Notes on a nanobody designed against a HicA family toxin

The target was the type II toxin-antitoxin system HicA family toxin from Pelistega suis.

Target sequence: MSTIEKLYERLRKIPPPKDFKFEQLITLLTHFGCSLHEQRGGSSHKYFIFNSSRYGIVRLDMAKPHPSSNLKPYQIKAALLFINKYGII

Starting nanobody (VHH), numbered sequentially along the chain: QVKLEESGGGSVQAGGSLRLSCAASGHISSFRAMGWFRQVPGKEREGVARIYLSSGFRWYADSVRDRFTISQDNAKNTVYLQMNSLKLEDTAIYYCTLSSRFGPLFPEDVDVWGQGTQVTVSS

In silico complex, binder last:
Amino acid sequence: MSTIEKLYERLRKIPPPKDFKFEQLITLLTHFGCSLHEQRGGSSHKYFIFNSSRYGIVRLDMAKPHPSSNLKPYQIKAALLFINKYGII
Amino acid sequence: QVKLEESGGGSVQAGGSLRLSCAASGHISSFRAMGWFRQVPGKEREGVARIYLSSGFRWYADSVRDRFTISQDNAKNTVYLQMNSLKLEDTAIYYCTLSSRFGPLFPEDVDVWGQGTQVTVSS
Repeated sequence: MSTIEKLYERLRKIPPPKDFKFEQLITLLTHFGCSLHEQRGGSSHKYFIFNSSRYGIVRLDMAKPHPSSNLKPYQIKAALLFINKYGII
Repeated sequence: QVKLEESGGGSVQAGGSLRLSCAASGHISSFRAMGWFRQVPGKEREGVARIYLSSGFRWYADSVRDRFTISQDNAKNTVYLQMNSLKLEDTAIYYCTLSSRFGPLFPEDVDVWGQGTQVTVSS
């Protein structure tokens, strides 16, 4: 099982992992064709862009968590909904 | 031109199993994913399972996860769908597919379609 497959399977776990890093989500989503962008001014607010065949350009907004980079449960849920709705993986 | 030929469809009672096969005639190296869609009459074709040809990564729709298994025989350009614990709602025409994109979830994501094979699950 590849590193990317392990990341995806961890993201999908129930209950959600408490130690899934924002950087690991970047690795996962960019591997499957999303691009990462920042709001102007260097804020912690990021967004992922995907070009869906059916919906056109779609985005997932996400703030890097603080003080650790561990994703919160609602962020993991939002990422999974985004992946599933638009067929990213 | 690549062509896809499905086999192994048929009728089975609920709780039973079937194994679908799909053979590609031609070179498939330009594609990313080989897999299966299904269609219930009156509904849009939906993705069921796929395998990524370069990595072997396997994806399943939530409705079939843990019941269906996709596998591959690289020497013959063939994929298989083992369908266990079949339910009435699994009744559909099953289409073998090839796609050049990640996450081919919608019919417009598919580059090559097979002819389809009927799977019928009865009580």

All structures and effects on binding were computed, not measured.

1. The first variant made R50I and F57L in the binder's CDR2. R50 had hydrogen-bonded to the backbone of target I89, and F57 had rested on target E5, Y8, F32 and I89. With these changes, predicted association seemed to deteriorate, and the starting design remained the incumbent. I50 made no lasting contact, while L57 touched target I4, E5 and F32. Losing Y8 and I89 probably outweighed new contacts between binder F106 and target Y86 and G87.

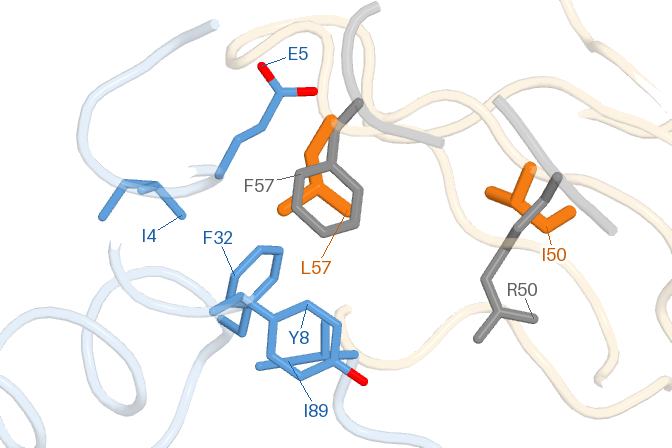
F57L and R50I, with old side chains gray, new ones orange, and target I4, E5, Y8, F32 and I89 blue. Dashes in these pictures mark polar contacts in a single prediction; a bond that most other predictions lack is treated as absent in the text.

2. G103S and L105A were made in CDR3, where G103 had only grazed target G87, I88 and I89, and L105 had lain against G87. Scoring the pair suggested better predicted binding, and the variant became the incumbent. S103 hydrogen-bonded to the backbones of target F32 and I88, and A105 still reached G87. Binder F106 gained target Y86, while binder R101 lost its hold on target N51 and S53. The serine plausibly anchored the loop, though its effect was not separated from that of L105A.

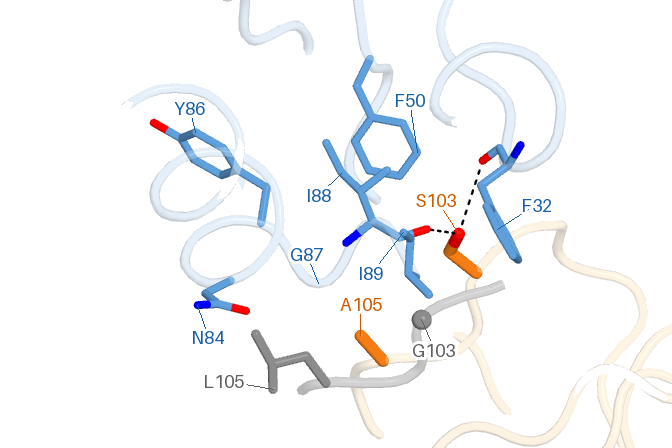
G103S and L105A beside target F32, F50, G87, I88 and I89.

3. F57E in CDR2 was paired with E108Q in CDR3. In the incumbent, F57 covered target I4, E5, Y8, F32 and I89, and E108 formed a salt bridge with target R54. According to the structural model, the pair greatly decreased binding and was discarded. The binder could not be placed reliably. Putting a charge on a largely hydrophobic patch and neutralizing a salt bridge could each have contributed.

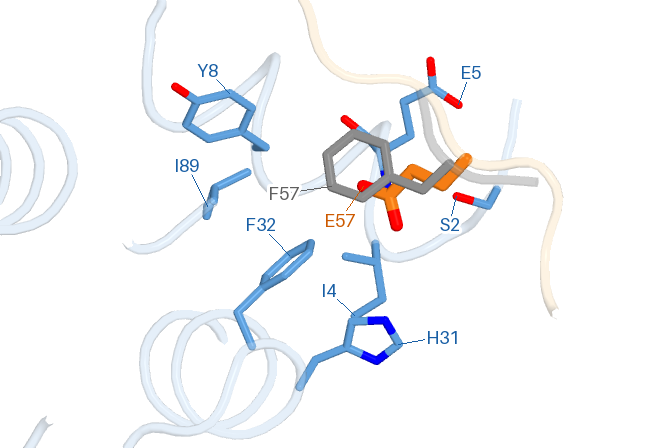
F57E laid onto the earlier design's pose, near target I4, E5, Y8, F32 and I89.

4. R50M replaced the arginine bonded to target I89, and F106Y altered the CDR3 ring lying on target R54, Y55 and Y86. With both changes, modelled association seemed to weaken, so the incumbent stayed. M50 found no steady partner, and Y106 bonded to the backbone of target K85 but left Y55. Binder Y52 and S55 gained bonds to target H31, while binder E44 lost its salt bridge to R54 and binder W59 its bond to I89. The new bonds apparently did not repay the losses.

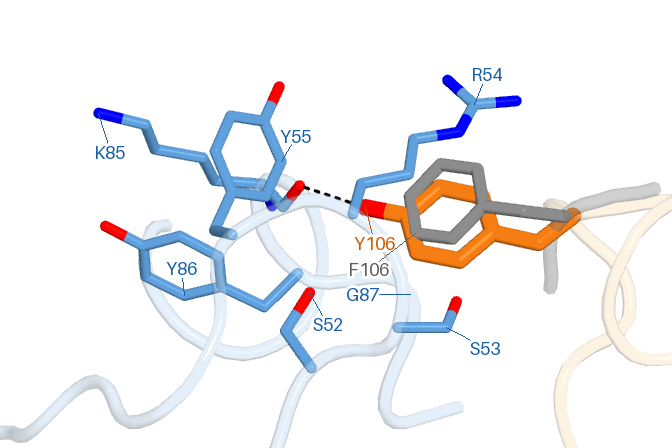
F106Y among target R54, Y55, K85, Y86 and G87.

5. F106D and E108D changed two CDR3 residues that met target R54, the first through packing that extended to Y55 and Y86, the second through a salt bridge. Scoring suggested much poorer predicted binding, and neither change was kept. No dependable arrangement of the complex emerged. A small, charged aspartate was probably a poor substitute for a ring beside two tyrosines, although E108D may have added to the loss.

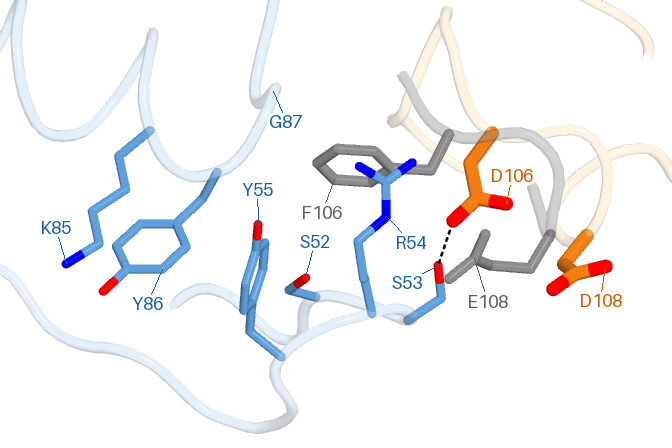
F106D and E108D with target S53, R54, Y55 and Y86.

6. F102Y was combined with E108D. In CDR3, F102 had sat against target F32 and G33, and E108 had paired with target R54. The structural model indicated decreased binding, leaving the incumbent in place. Y102 touched the same residues and D108 retained the salt bridge, so the contacts did not explain the result.

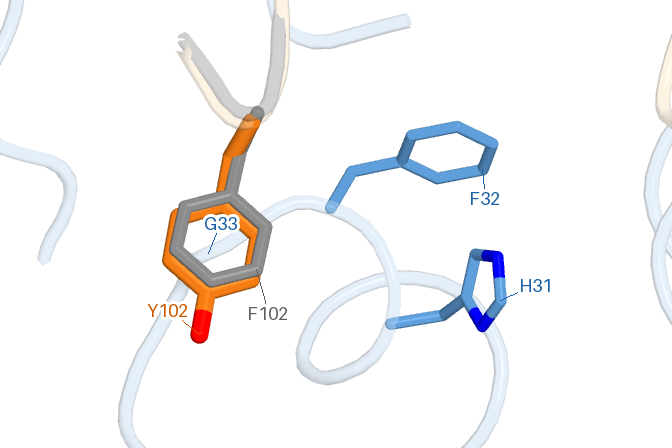
F102Y next to target H31, F32 and G33.

7. S103R and F106W enlarged two CDR3 side chains. S103 had bonded to the backbones of target F32 and I88, and F106 had contacted target R54, Y55 and Y86. With this pair, predicted association seemed to deteriorate sharply, and the variant was dropped. R103 lay against target F50 and I88 without the serine's hydrogen bonds, and W106 kept R54 and Y55 but not Y86. The added bulk probably disturbed a close fit.

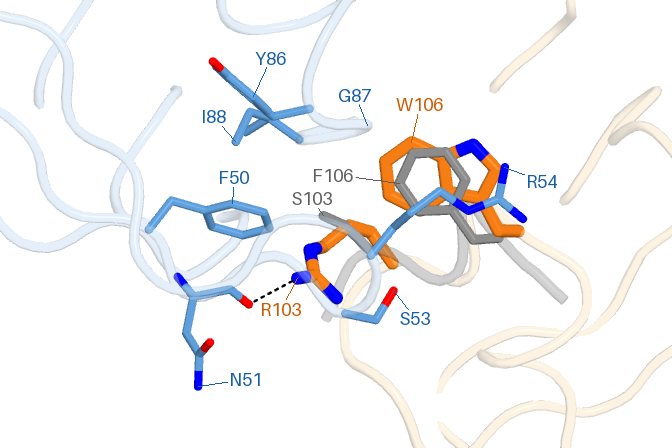
F106W and S103R near target F50, R54, Y86 and I88.

8. F57W came with R101Q. F57 had spanned target I4, E5, Y8, F32 and I89, whereas R101 in CDR3 had only brushed target S53. Scoring these changes suggested far poorer predicted binding, and the incumbent stood. W57 hydrogen-bonded to E5 and kept F32 but left the other partners, Q101 had no stable contact, and binder R50 lost its bond to I89. The larger ring may have been unable to settle into the hydrophobic patch.

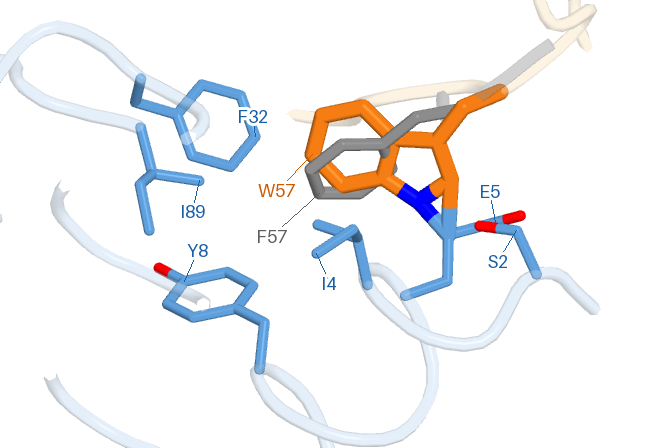
F57W against target I4, E5, Y8, F32 and I89.

9. G56H changed a CDR2 position with no regular target contact, and F102P replaced the ring on target F32 and G33. According to the structural model, the pair increased binding, and both changes entered the incumbent. H56 only grazed target E5, while P102 kept F32 and G33. Binder R32 in CDR1 gained a bond to the backbone of target H31, and binder S103 reached target F50 but lost its bond to I88. Proline may have favored a useful loop shape, but neither change was tested alone.

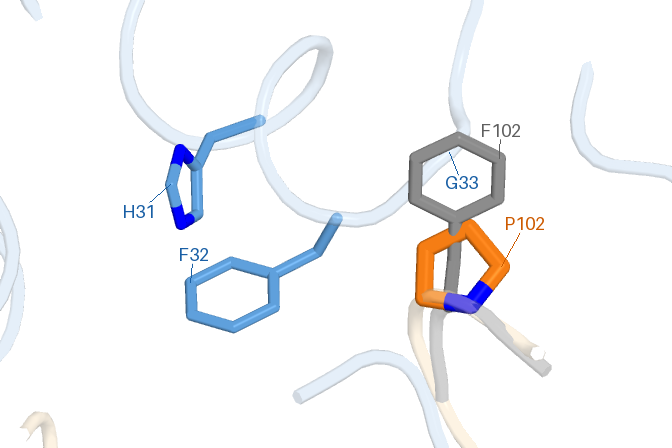
F102P beside target H31, F32 and G33.

10. P102F was made together with E108D. P102 had rested on target F32 and G33, and E108 had touched target S53 and bridged to R54. With these changes, computed association seemed to decline, and they were set aside. F102 retained the proline's partners, but D108 scarcely reached S53 or R54. Binder R32 lost its bond to target H31, and binder S103 traded its bond to F32 for one to I88. A shorter acid and a less constrained loop were both possible causes.

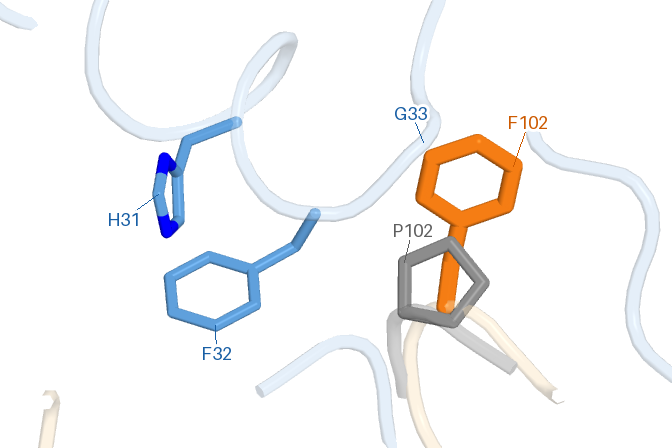
P102F with target H31, F32 and G33.

11. S55D and R58G were made in CDR2. S55 had lightly touched target S2 and H31, and R58 had skimmed target E5. Scoring the pair suggested better predicted binding, and this variant became the incumbent. D55 lay against S2 and hydrogen-bonded to it, while G58 remained marginal at E5. A carboxylate accepts hydrogen bonds well and may have secured this edge of the interface, though removing the arginine could also have helped.

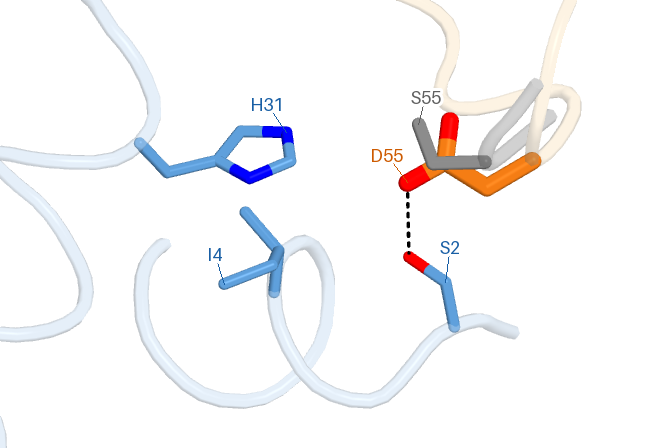
S55D near target S2, I4 and H31.

12. Y52N and D55W altered the CDR2 residues that had, respectively, leaned on target F32 and bonded to target S2. In the structural model, binding decreased greatly, so the incumbent was retained. N52 had no persistent contact, and W55 lay on target I4, H31 and F32. Binder R32 lost its bond to H31 and binder F57 left I4, although CDR3 gained contacts with target N51 and I89. Tryptophan may have crowded its neighbors, while asparagine gave up aromatic packing.

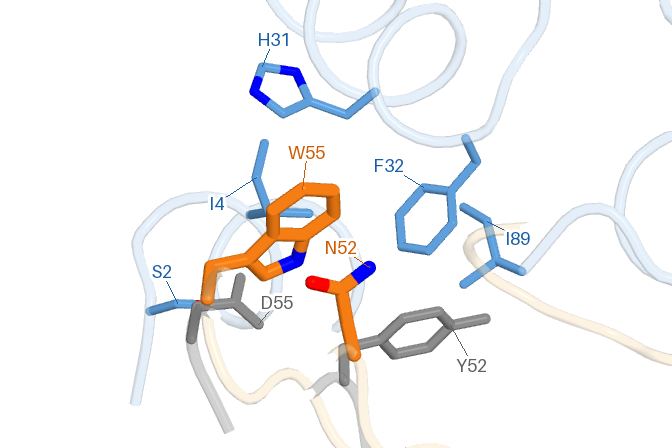
D55W and Y52N among target S2, I4, H31, F32 and I89.

13. S103Q and F106Q placed glutamines in CDR3. In this incumbent, S103 bonded to the backbones of both target F32 and I88 and touched F50, while F106 lay on target R54, Y55 and Y86. With the glutamines, predicted association seemed to deteriorate severely, and they were rejected. The model gave no trustworthy placement. Glutamine was perhaps too long for position 103 and too polar for position 106.

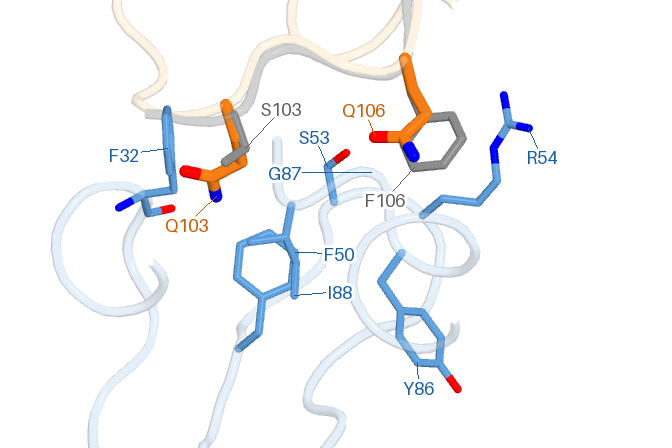
S103Q and F106Q near target F32, F50, R54, Y86 and I88.

14. S103V and F106D again replaced the serine bonded to target F32 and I88 and the ring against target R54, Y55 and Y86. Scoring suggested much poorer predicted binding, and the incumbent was unchanged. The binder's position was too uncertain to assign contacts. Valine lacks a hydroxyl and aspartate a ring, so both sets of interactions were probably compromised.

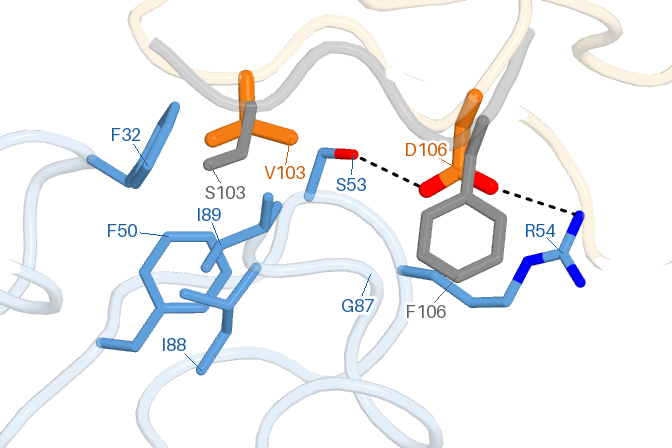
S103V and F106D beside target F32, F50, R54 and I88.

15. D55Q was paired with S103Y. D55 had hydrogen-bonded to target S2, and S103 to the target backbone at F32 and I88. According to the structural model, the pair decreased binding by a wide margin and was not kept. No bound orientation was predicted with confidence. Tyrosine was probably too large for the serine's site, but the share due to D55Q was unknown.

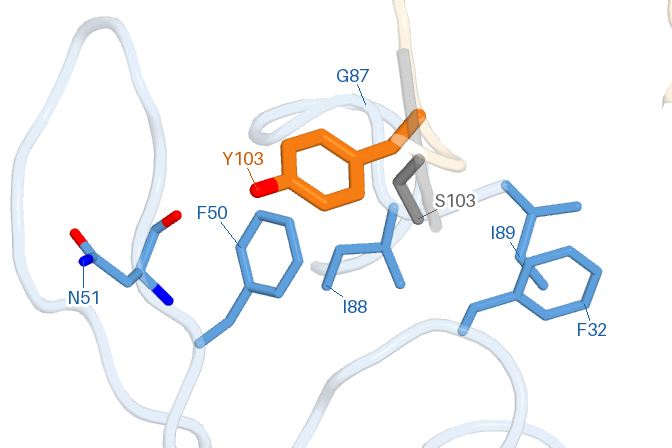
S103Y with target F32, F50, G87, I88 and I89.

16. Y52F removed the hydroxyl from a ring resting on target F32, and S103I replaced the serine bonded to target F32 and I88. With both, modelled association seemed to fall steeply, and the incumbent stayed. F52 touched target H31 and F32, while I103 contacted F32, I88 and I89 without hydrogen bonds. Binder R32 lost its bond to H31, and binder P102 left target G33. Hydrophobic contact apparently could not stand in for the backbone bonds.

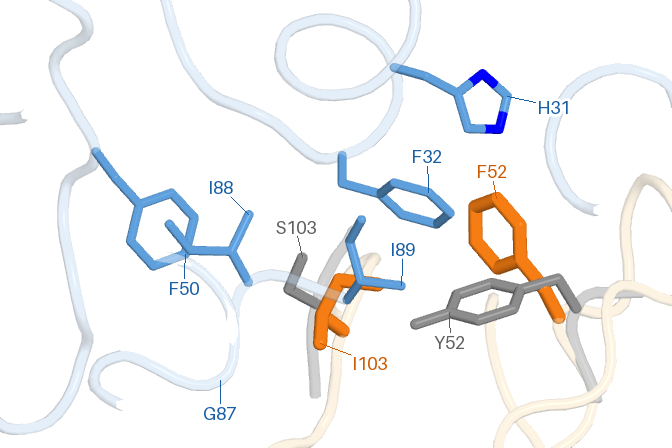
S103I and Y52F near target H31, F32, F50, I88 and I89.

17. F57R and P102I changed the ring covering target I4, E5, Y8, F32 and I89 and the proline on target F32 and G33. Scoring them suggested far poorer predicted binding, and both were discarded. The binder adopted a different pose, with R57 bonded to target R12 and near the like charge of target K13, while I102 met Y8 and formed a backbone bond with I89. The shift suggested that the original fit could not accommodate this pair.

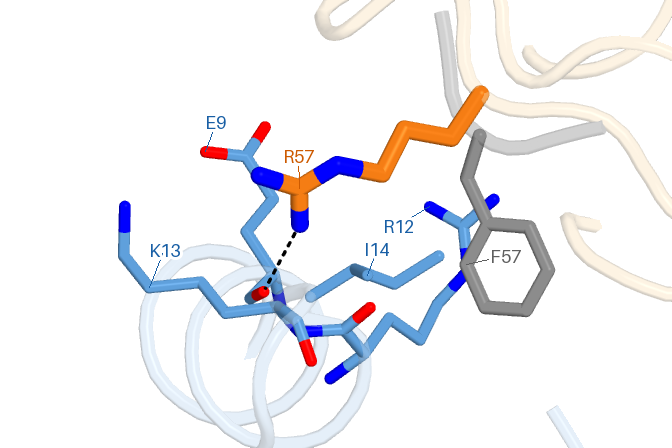
F57R with target E9, R12, K13 and I14, the old binder laid onto the new pose.

18. F57L and P102H revisited the same ring, on target I4, E5, Y8, F32 and I89, and the same proline, on target F32 and G33. The structural model indicated greatly decreased binding, so the incumbent remained. L57 kept only E5 and F32, and H102 retained the proline's partners. Binder S103 lost target F50 and its bond to F32. New bonds from binder D55 to target H31 and from S103 to target G87 apparently did not compensate.

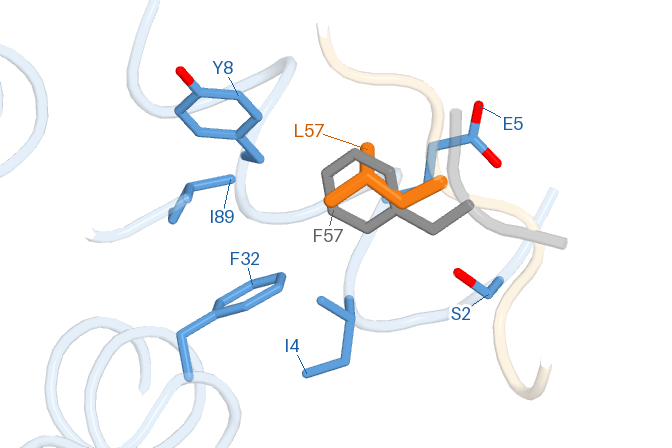
F57L against target I4, E5, Y8, F32 and I89.

The best design was variant 11, carrying S55D, G56H, R58G, F102P, G103S and L105A. Its predicted binding was far better than that of the starting design, and its interface was modelled with confidence.

Final sequence: QVKLEESGGGSVQAGGSLRLSCAASGHISSFRAMGWFRQVPGKEREGVARIYLSDHFGWYADSVRDRFTISQDNAKNTVYLQMNSLKLEDTAIYYCTLSSRPSPAFPEDVDVWGQGTQVTVSS

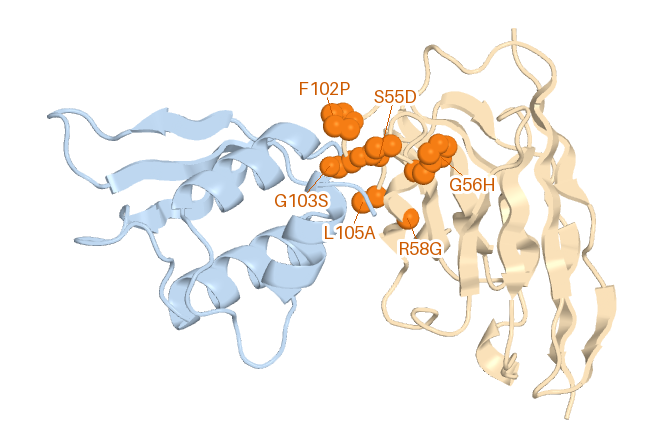
The whole final complex, with the target pale blue, the binder pale orange and side chains that differ from the start as orange spheres.

The predictions favored a binder with two phenylalanine anchors and a small polar residue reaching the target backbone. Binder F57 covered target I4, E5, Y8, F32 and I89, a mostly helical patch, and binder F106 lay on target R54, Y55 and Y86. Binder S103 supplied a hydroxyl small enough to fit beside target F32 and I88. Every variant that replaced one of these three fared worse, although changes always came in pairs, so individual roles remained inferences.

Around these positions, the predictions favored compact P102 and A105 in the binder, a ring at position 52 against target F32, and hydrogen bonds from binder R50, R32 and D55 to target I89, H31 and S2, respectively. Binder E44 and E108 offered long acidic side chains to target R54. The predictions disfavored variants with charged, smaller or bulkier replacements for either phenylalanine, side chains larger than serine at 103, hydrophobic replacements for R50, or a shortened or neutralized E108.